The target was phosphoenolpyruvate--glycerone phosphotransferase from Eubacteriales.

Target sequence: MVGILLVSHVQSLADGVKELAKMIAPSVPIVAIGGLPDGSPGTDVERIFSGLNEVDQGDGVMIFMDLGSAVMSTEMALEFDPNEKHIMQNAPMVEGTIVAASAIQAGSTLEEACSLVESQRNVDKF

Starting nanobody, numbered sequentially along the chain: EVQLVESGGGLVKPGGSLRLSCAASGRSISDFGMAWFRQAPGKEREFVSAISLSGNIYYADSVKGRFTISRDNAKNSLYLQMNSLRAEDTAVYYCAANSIYRALRYPSSFDYWGQGTLVTVSS

The predicted pose of the binder on its target:
């Protein structure tokens, strides 16, 4: 099953997005990583890498980030032990996670779920 | 769609230098993670260097300290400065671009490829 990694500067934000996604996709593996080791806001490459390995079941991992500044830390985590099936998503964190989680719950492959997230990355709320 | 065309390859003596260029058209290289790969005869395509979408720079251990990757967004071009060339650097060098960010060390991570430019390091 494709996993979802959530990367945020704030742990409780990542946890909240995970909670929402689990309401609609209870079977999807989701790991929420936020903040520095001391609990203060920020991103930590080692925690991201550890979460990446925790959530990976062999079918790939889709990665969502709260802000563009988390991109650098996540890139570094990816390159620590490179895997072509670990893919950062350029999509809004909340909306993108819900699209991905729903698709994976329904049995989508990594490629199918990434395609769907890309096609819906700019959907308006109203 | 982005199109990539490599140039600057040729014959050079060991210890010499070459500068490879990769001209992009159709889209801006600022939209992509960009990389150089190389393929020696009878071998698989191997990673040389990359600039990620966010600007992080990576080198293969075999070229670190000898090769320098750079890009010029105004000229829509990627470059590879190759110094202290060795016989084992002989290969076809490929420019590659990736709009979906993955680990940059795998050829399968790249959606767009140039046709390659030959570098021969020989006495």
């Amino acid at each position: 099953m494709v996993g979802i990694l959530l990367v945020s500067h704030v742990q409780s934000l990542a946890d909240g997005v995970k909670e929402l996604a689990k309401m609609i996709a209870p079977s999807v593996p989701i790991v929420a990583i936020g903040g520095l080791p001391d609990g203060s806001p920020g991103t930590d490459v080692e925690r991201i890498f550890s979460g990446l390995n925790e959530v990976d079941q062999g079918d790939g991992v889709m990665i969502f980030m709260d802000l563009g500044s988390a991109v650098m830390s996540t890139e570094m985590a990816l390159e620590f032990d490179p895997n072509e099936k670990h893919i950062m998503q350029n999509a809004p964190m909340v909306e993108g996670t819900i699209v991905a989680a729903s698709a994976i719950q329904a049995g989508s492959t990594l490629e199918e779920a990434c395609s769907l997230v890309e096609s819906q990355r700019n959907v308006d709320k109203f | 769609e982005v199109q990539l065309v490599e140039s600057g390859g040729g014959l050079v003596k060991p210890g010499g230098s070459l500068r490879l260029s990769c001209a992009a058209s159709g889209r801006s290289i600022s939209d992509f993670g960009m990389a150089w790969f190389r393929q020696a005869p009878g071998k698989e395509r191997e990673f040389v260097s990359a600039i990620s979408l966010s600007g992080n720079i990576y080198y293969a251990d075999s070229v670190k300290g000898r090769f320098t990757i750079s890009r010029d967004n105004a000229k829509n071009s990627l470059y590879l400065q190759m110094n202290s060339l060795r016989a084992e650097d002989t290969a076809v060098y490929y420019c590659a671009a990736n709009s979906i960010y993955r680990a940059l060390r795998y050829p399968s991570s790249f959606d767009y490829w140039g046709q390659g430019t030959l570098v021969t390091v020989s006495s």

Every structure and every effect on binding described here was predicted by computer, and none was measured.

The first variant changed the binder's tyrosine 106 to leucine, in CDR3, and was a far better predicted binder. Leucine gave up a hydrogen bond to the backbone of target Pro82 but still lay against Pro82, Asn83 and Glu84. Elsewhere, binder Asn56 gained a hydrogen bond to the backbone of target Met72, while binder Tyr101 and Arg102 reached target Asn90 and Glu84, respectively. The smaller side chain may have let the nanobody settle more snugly. This became the running best.

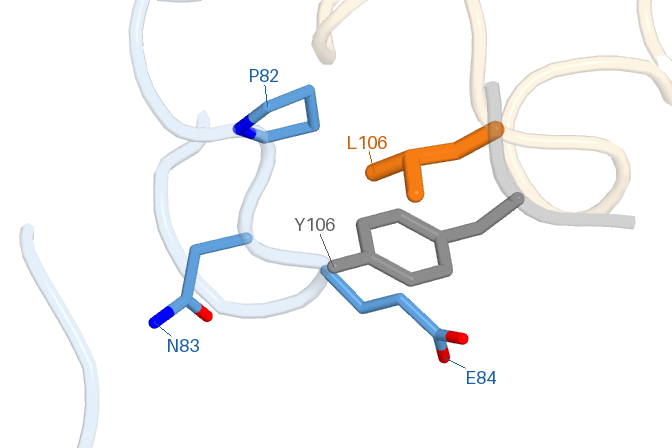
Binder tyrosine 106 to leucine beside target Pro82, Asn83 and Glu84, with the old side chain gray, the new one orange and target residues blue. These views use one predicted model apiece and draw its polar contacts as dashes; the text goes by what most predictions agree on, which may be fewer bonds.

Next, the binder took three changes together: leucine 53 to tryptophan in CDR2, and isoleucine 100 to arginine and serine 109 to threonine in CDR3. The set came out ahead in the prediction. Leu53 had only grazed target Glu75, whereas the broad tryptophan ring rested on target Met88. Thr109 met target Glu84, where serine had made no lasting contact, and position 100 stayed at the fringe of target Ile87. This variant alone could not divide the credit, and all three changes were carried forward.

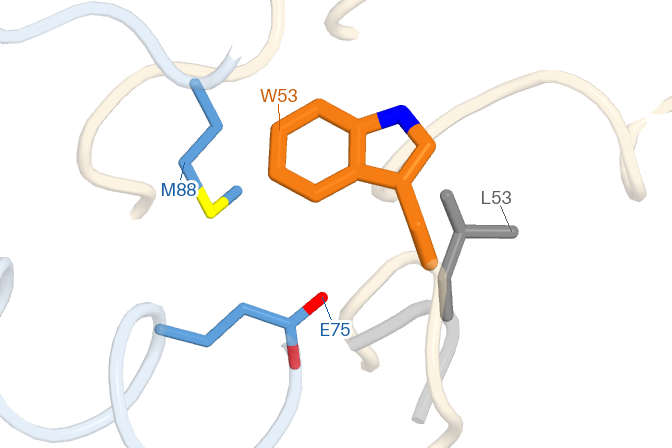
Binder leucine 53 to tryptophan, with target Glu75 and Met88.

Changing the binder's tryptophan 53 to serine was computed to be strongly unfavorable. Serine fell short of target Met88 and only brushed Glu75. Binder Ser54 also lost its backbone hydrogen bond to target Glu75, and binder Tyr101 its hydrogen bond to target Asn90, suggesting that the large ring helped steady its surroundings.

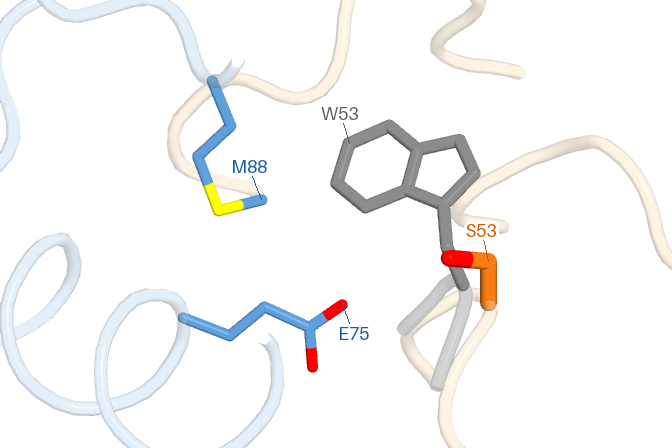
Binder tryptophan 53 to serine, with target Glu75 and Met88.

Also in CDR2, tyrosine 58 to asparagine came out far behind the running best in the prediction. The tyrosine had leaned on target Glu79, while asparagine touched target Pro82 instead. Hydrogen bonds from binder Tyr101 to target Asn90 and from binder Ser108 to target Glu84 disappeared, so removing the ring may have shifted how the whole nanobody sat.

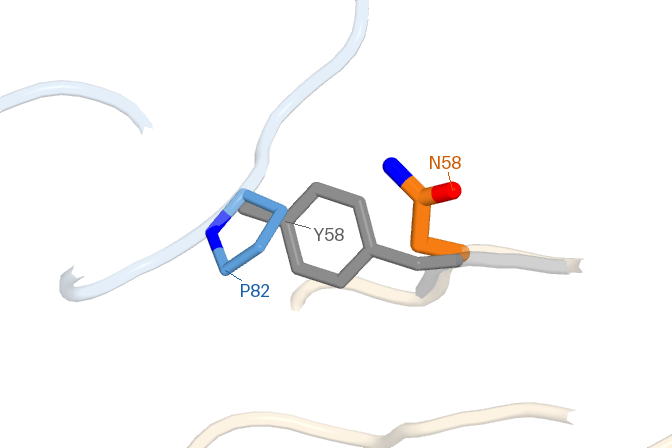
Binder tyrosine 58 to asparagine near target Pro82, with the old binder laid onto the new pose.

Returning the binder's tryptophan 53 to leucine gave a poorer predicted binder. The contact with target Met88 vanished, and binder Arg105 no longer nestled against target Glu79. This isolated one member of the earlier triple change and showed that tryptophan contributed in its own right. Leucine cost less than serine had, which fits a preference for a large hydrophobic surface here.

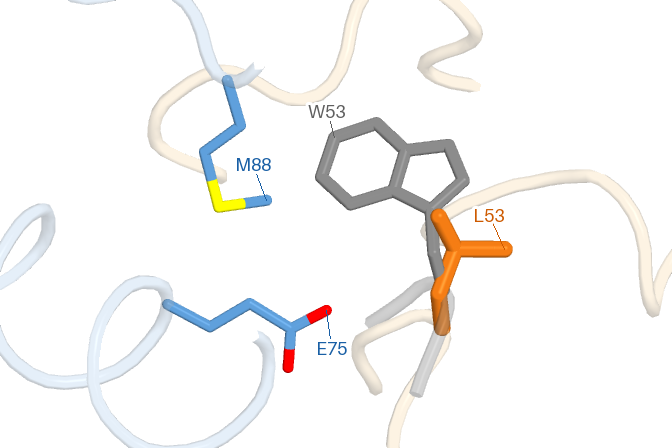
Binder tryptophan 53 to leucine, with target Glu75 and Met88.

In CDR3, tyrosine 101 to leucine was predicted to be neutral. Leucine lost the contacts with target Asn90, but it still lay against target Met88 and kept the backbone-to-backbone hydrogen bond to that strand residue. Binder Arg102 picked up a contact with target Glu84. The Asn90 interaction therefore looked dispensable, though the running best kept its tyrosine.

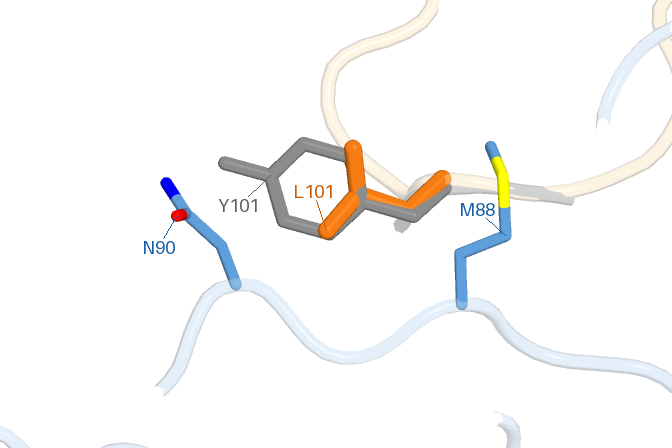
Binder tyrosine 101 to leucine, with target Met88 and Asn90.

Next door, arginine 100 to leucine came out level in the prediction and was not kept. Both side chains merely skimmed target Ile87, and binder Arg102 again gained contact with target Glu84. With so little engagement, position 100 apparently had no strong need for a charge.

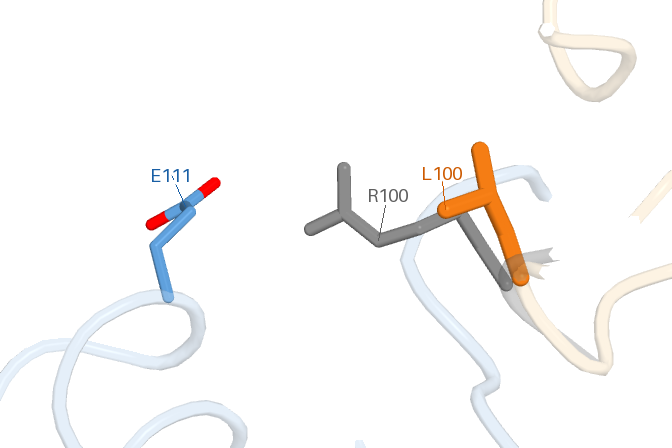
Binder arginine 100 to leucine, with target Glu111.

A variant combining serine 54 to glycine in CDR2 with arginine 100 to serine and serine 108 to glycine in CDR3 was computed to be neutral. Gly54 kept the backbone hydrogen bond to target Glu75, but lost the side-chain bond to it and the contact with target Met72. Gly108 let go of target Glu84, which binder Arg102 now touched, and Ser100 remained peripheral. The two lost hydroxyls seemed to matter little, although opposing effects could have cancelled. The running best stayed as it was.

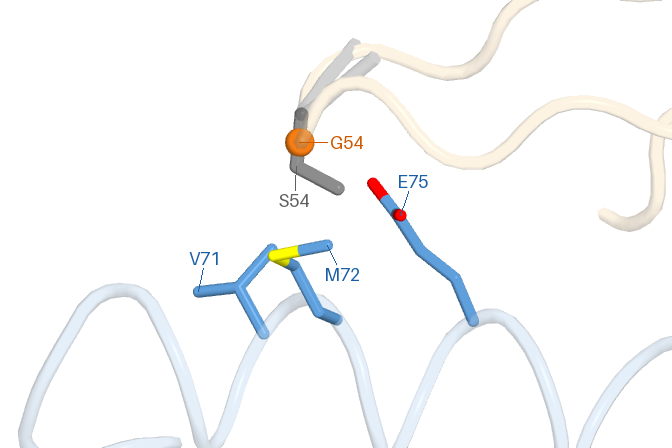
Binder serine 54 to glycine, with target Val71, Met72 and Glu75.

Changing arginine 102 to histidine in CDR3 was predicted to be deleterious. Arginine had lain along target Ile87 and formed a salt bridge with target Glu111. Histidine kept the Ile87 contact, touched target Glu84 and hydrogen-bonded to its backbone, but made no salt bridge. A shorter, mostly uncharged side chain probably suited this acidic neighborhood less well.

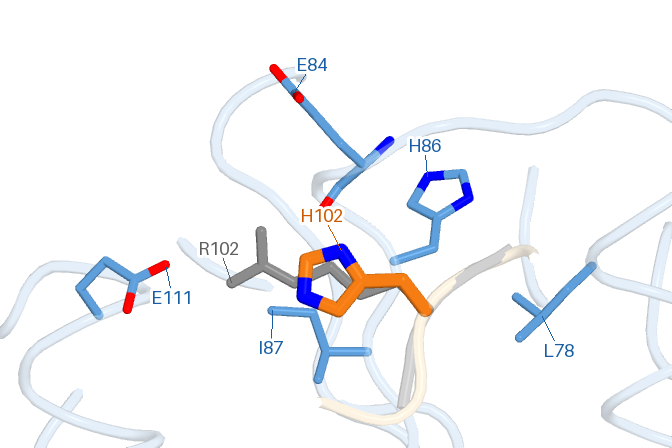
Binder arginine 102 to histidine, with target Leu78, Glu84, His86, Ile87 and Glu111.

Further along the loop, threonine 109 to valine made a poorer predicted binder. Both residues sat against target Glu84, and binder Arg102 even gained a contact there, so the contacts did not explain the result. Valine resembles threonine with a methyl in place of the hydroxyl, and may simply have been a less suitable neighbor for a carboxylate.

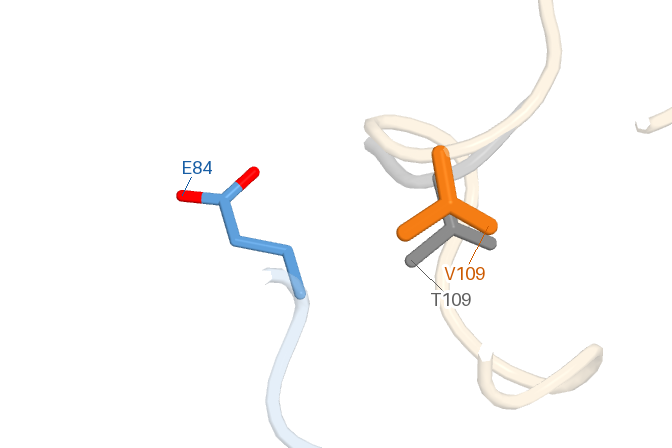
Binder threonine 109 to valine, with target Glu84.

Three CDR3 changes, arginine 100 to serine, alanine 103 to isoleucine and serine 108 to tyrosine, together came out far behind in the prediction. Ile103 reached beyond target Pro82 to Leu78 and Glu79, and Tyr108 touched target Glu84 without serine's hydrogen bond. Meanwhile, binder Leu104 and Arg105 lost their backbone hydrogen bonds to target Glu79, and binder Leu106 came off target Pro82. Added bulk may have pried the loop from its seat, though no single change could be blamed.

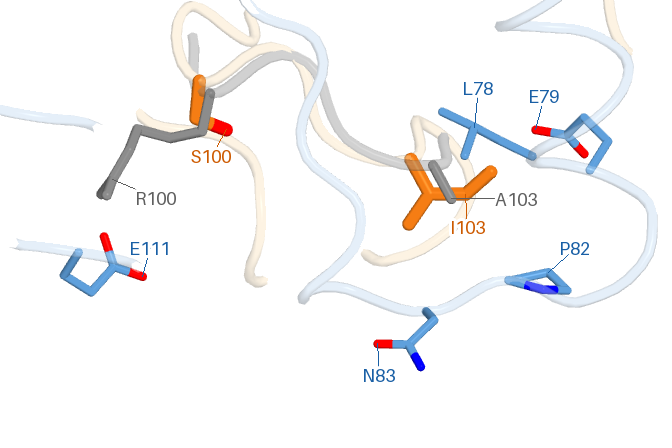
Binder alanine 103 to isoleucine and arginine 100 to serine, with target Leu78, Glu79, Pro82, Asn83 and Glu111.

Another variant changed the binder's tyrosine 58 to glycine, tyrosine 101 to isoleucine and threonine 109 to histidine, and was computed to be highly unfavorable. Gly58 had no stable contact with the target. Ile101 held target Met88 but not Asn90, and His109 added a hydrogen bond to the backbone of target Glu84. Binder Trp53, Arg105 and Leu106 all lost interactions too. The missing ring at 58 was a plausible cause, given the asparagine result, but it was not isolated here.

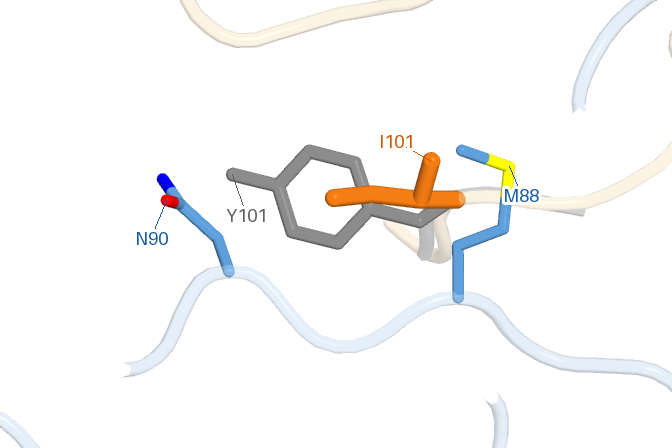
Binder tyrosine 101 to isoleucine, with target Met88 and Asn90.

Changing the binder's tyrosine 58 to phenylalanine was predicted to be beneficial. The ring stayed against target Glu79 and now also met Met76, about one turn away on the same helix. Dropping the hydroxyl preserved the aromatic surface and probably made it a better partner for the nonpolar methionine. This variant became the running best.

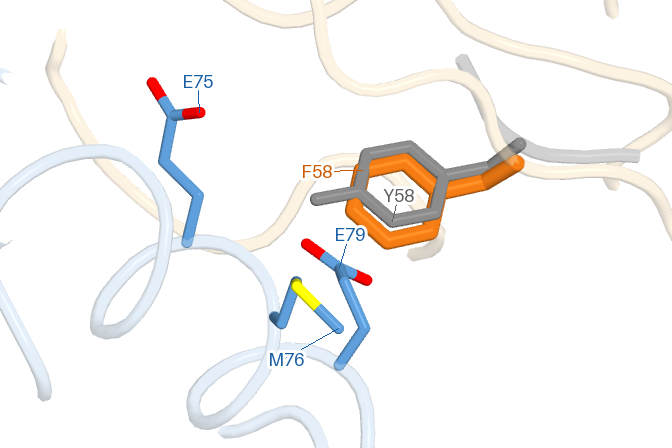
Binder tyrosine 58 to phenylalanine, with target Glu75, Met76 and Glu79.

On that background, tyrosine 101 to glutamine came out behind in the prediction. Glutamine kept both the backbone pairing and the side-chain contact with target Met88, while losing target Asn90. Leucine had done the same without penalty, so those lost contacts alone did not account for the outcome. More likely, the methionine favored a hydrophobic neighbor over a polar amide.

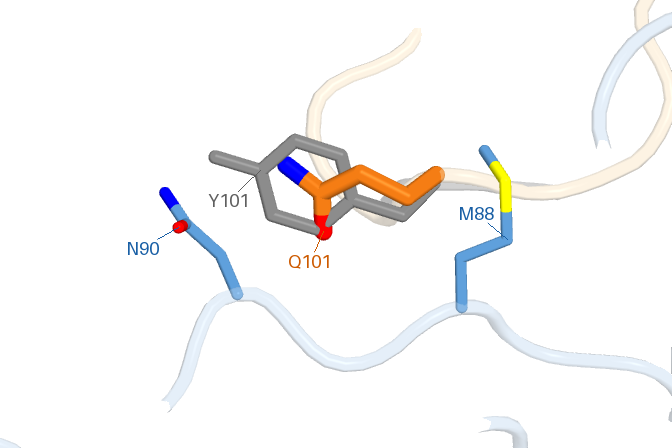
Binder tyrosine 101 to glutamine, with target Met88 and Asn90.

Combining tryptophan 53 to histidine, tyrosine 101 to phenylalanine and alanine 103 to histidine gave a much poorer predicted binder. His53 did not reach target Met88, Phe101 could not hydrogen-bond to target Asn90, and His103 remained on target Pro82. Binder Arg102 lost its bond to the backbone of target Glu84, binder Leu106 left that same residue, and binder Arg105 lost its backbone bond to target Glu79. Both the smaller ring at 53 and crowding at 103 could have contributed.

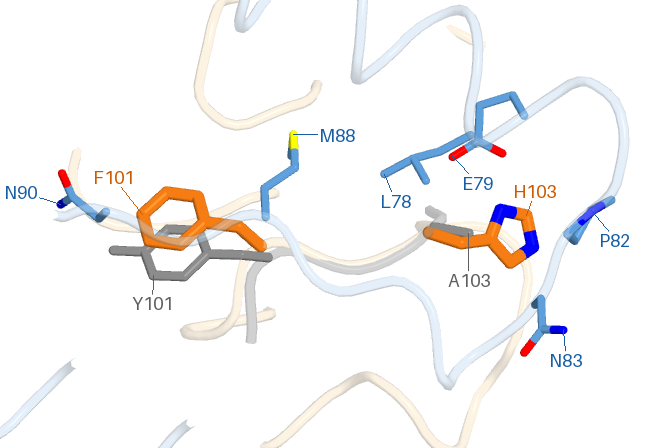
Binder tyrosine 101 to phenylalanine and alanine 103 to histidine, with target Leu78, Glu79, Pro82, Asn83, Met88 and Asn90.

The single CDR3 change of alanine 103 to serine was predicted to be neutral. Serine stayed against target Pro82 and added a hydrogen bond to target Glu79, but binder Arg105 lost its backbone hydrogen bond and salt bridge to that glutamate. One polar partner seemed to have been traded for another, and alanine was retained.

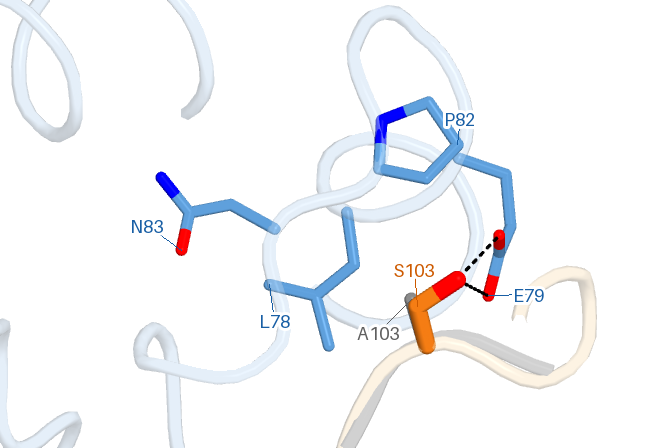
Binder alanine 103 to serine, with target Leu78, Glu79, Pro82 and Asn83.

In CDR2, serine 52 to leucine was predicted to be strongly deleterious. Leucine still touched target Glu75 but could not replace serine's hydrogen bond to it. CDR3 contacts shifted as well: Arg100 gained a salt bridge with target Glu111, Ala103 reached target Leu78, and Leu106 left target Glu84. Pressing a bulky nonpolar group against a carboxylate probably cost more than the new contacts returned.

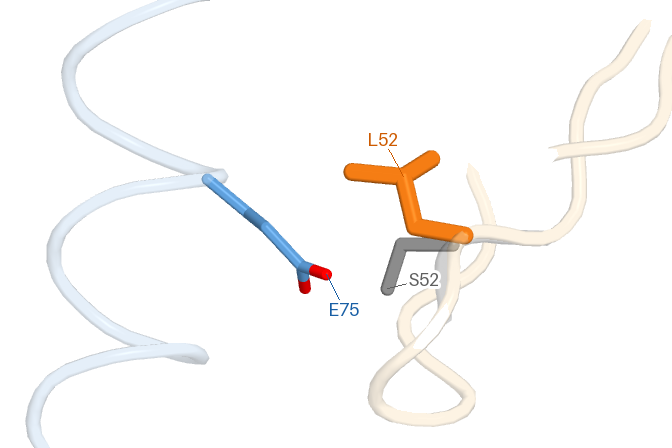
Binder serine 52 to leucine, with target Glu75.

Changing the binder's leucine 106 to glutamine was computed to be unfavorable. Glutamine hydrogen-bonded to the backbones of target Pro82 and Glu84 and stayed against Pro82, but lacked leucine's close fit with Asn83 and Glu84. Tyrosine had also offered a hydrogen bond here and trailed leucine, suggesting that a compact nonpolar shape mattered more.

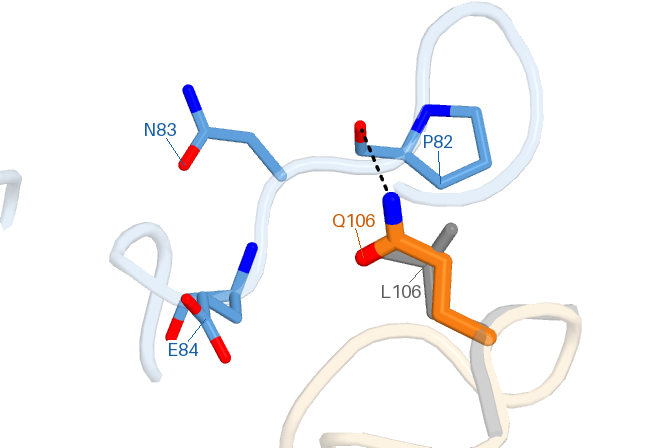
Binder leucine 106 to glutamine, with target Pro82, Asn83 and Glu84.

The best design overall carried leucine 53 to tryptophan, tyrosine 58 to phenylalanine, isoleucine 100 to arginine, tyrosine 106 to leucine and serine 109 to threonine. It was a far better predicted binder than the starting nanobody, and its interface was modelled with confidence.

Final sequence: EVQLVESGGGLVKPGGSLRLSCAASGRSISDFGMAWFRQAPGKEREFVSAISWSGNIFYADSVKGRFTISRDNAKNSLYLQMNSLRAEDTAVYYCAANSRYRALRLPSTFDYWGQGTLVTVSS

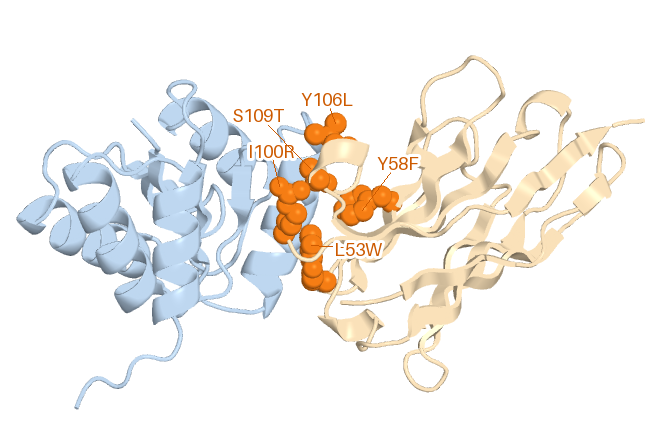
The whole final complex, with the target pale blue, the binder pale orange and the side chains that differ from the start as orange spheres.

In CDR2, the predictions favored a small hydrogen-bonding serine at 52 facing target Glu75, tryptophan at 53 to reach target Met88, and an aromatic ring at 58, preferably phenylalanine, against target Met76 and Glu79.

In CDR3, they favored tyrosine or leucine at 101 beside target Met88, arginine at 102 near target Ile87 and the surrounding glutamates, and a small residue at 103. The backbone of binder Leu104 and Arg105 held target Glu79 in the best model. Leucine suited position 106, across target Pro82 to Glu84, and threonine was preferred to valine at 109. Binder position 100 was tolerant, and 54 and 108 accepted glycine in the one combination tested.

The predictions argued against shrinking the rings at binder positions 53 and 58, adding nonpolar bulk at 52, or placing glutamine at 101 or 106. Large residues at 103 also looked risky, though they appeared only alongside other changes. At 102 and 106, new hydrogen bonds did not make up for the charge or close fit that was given up.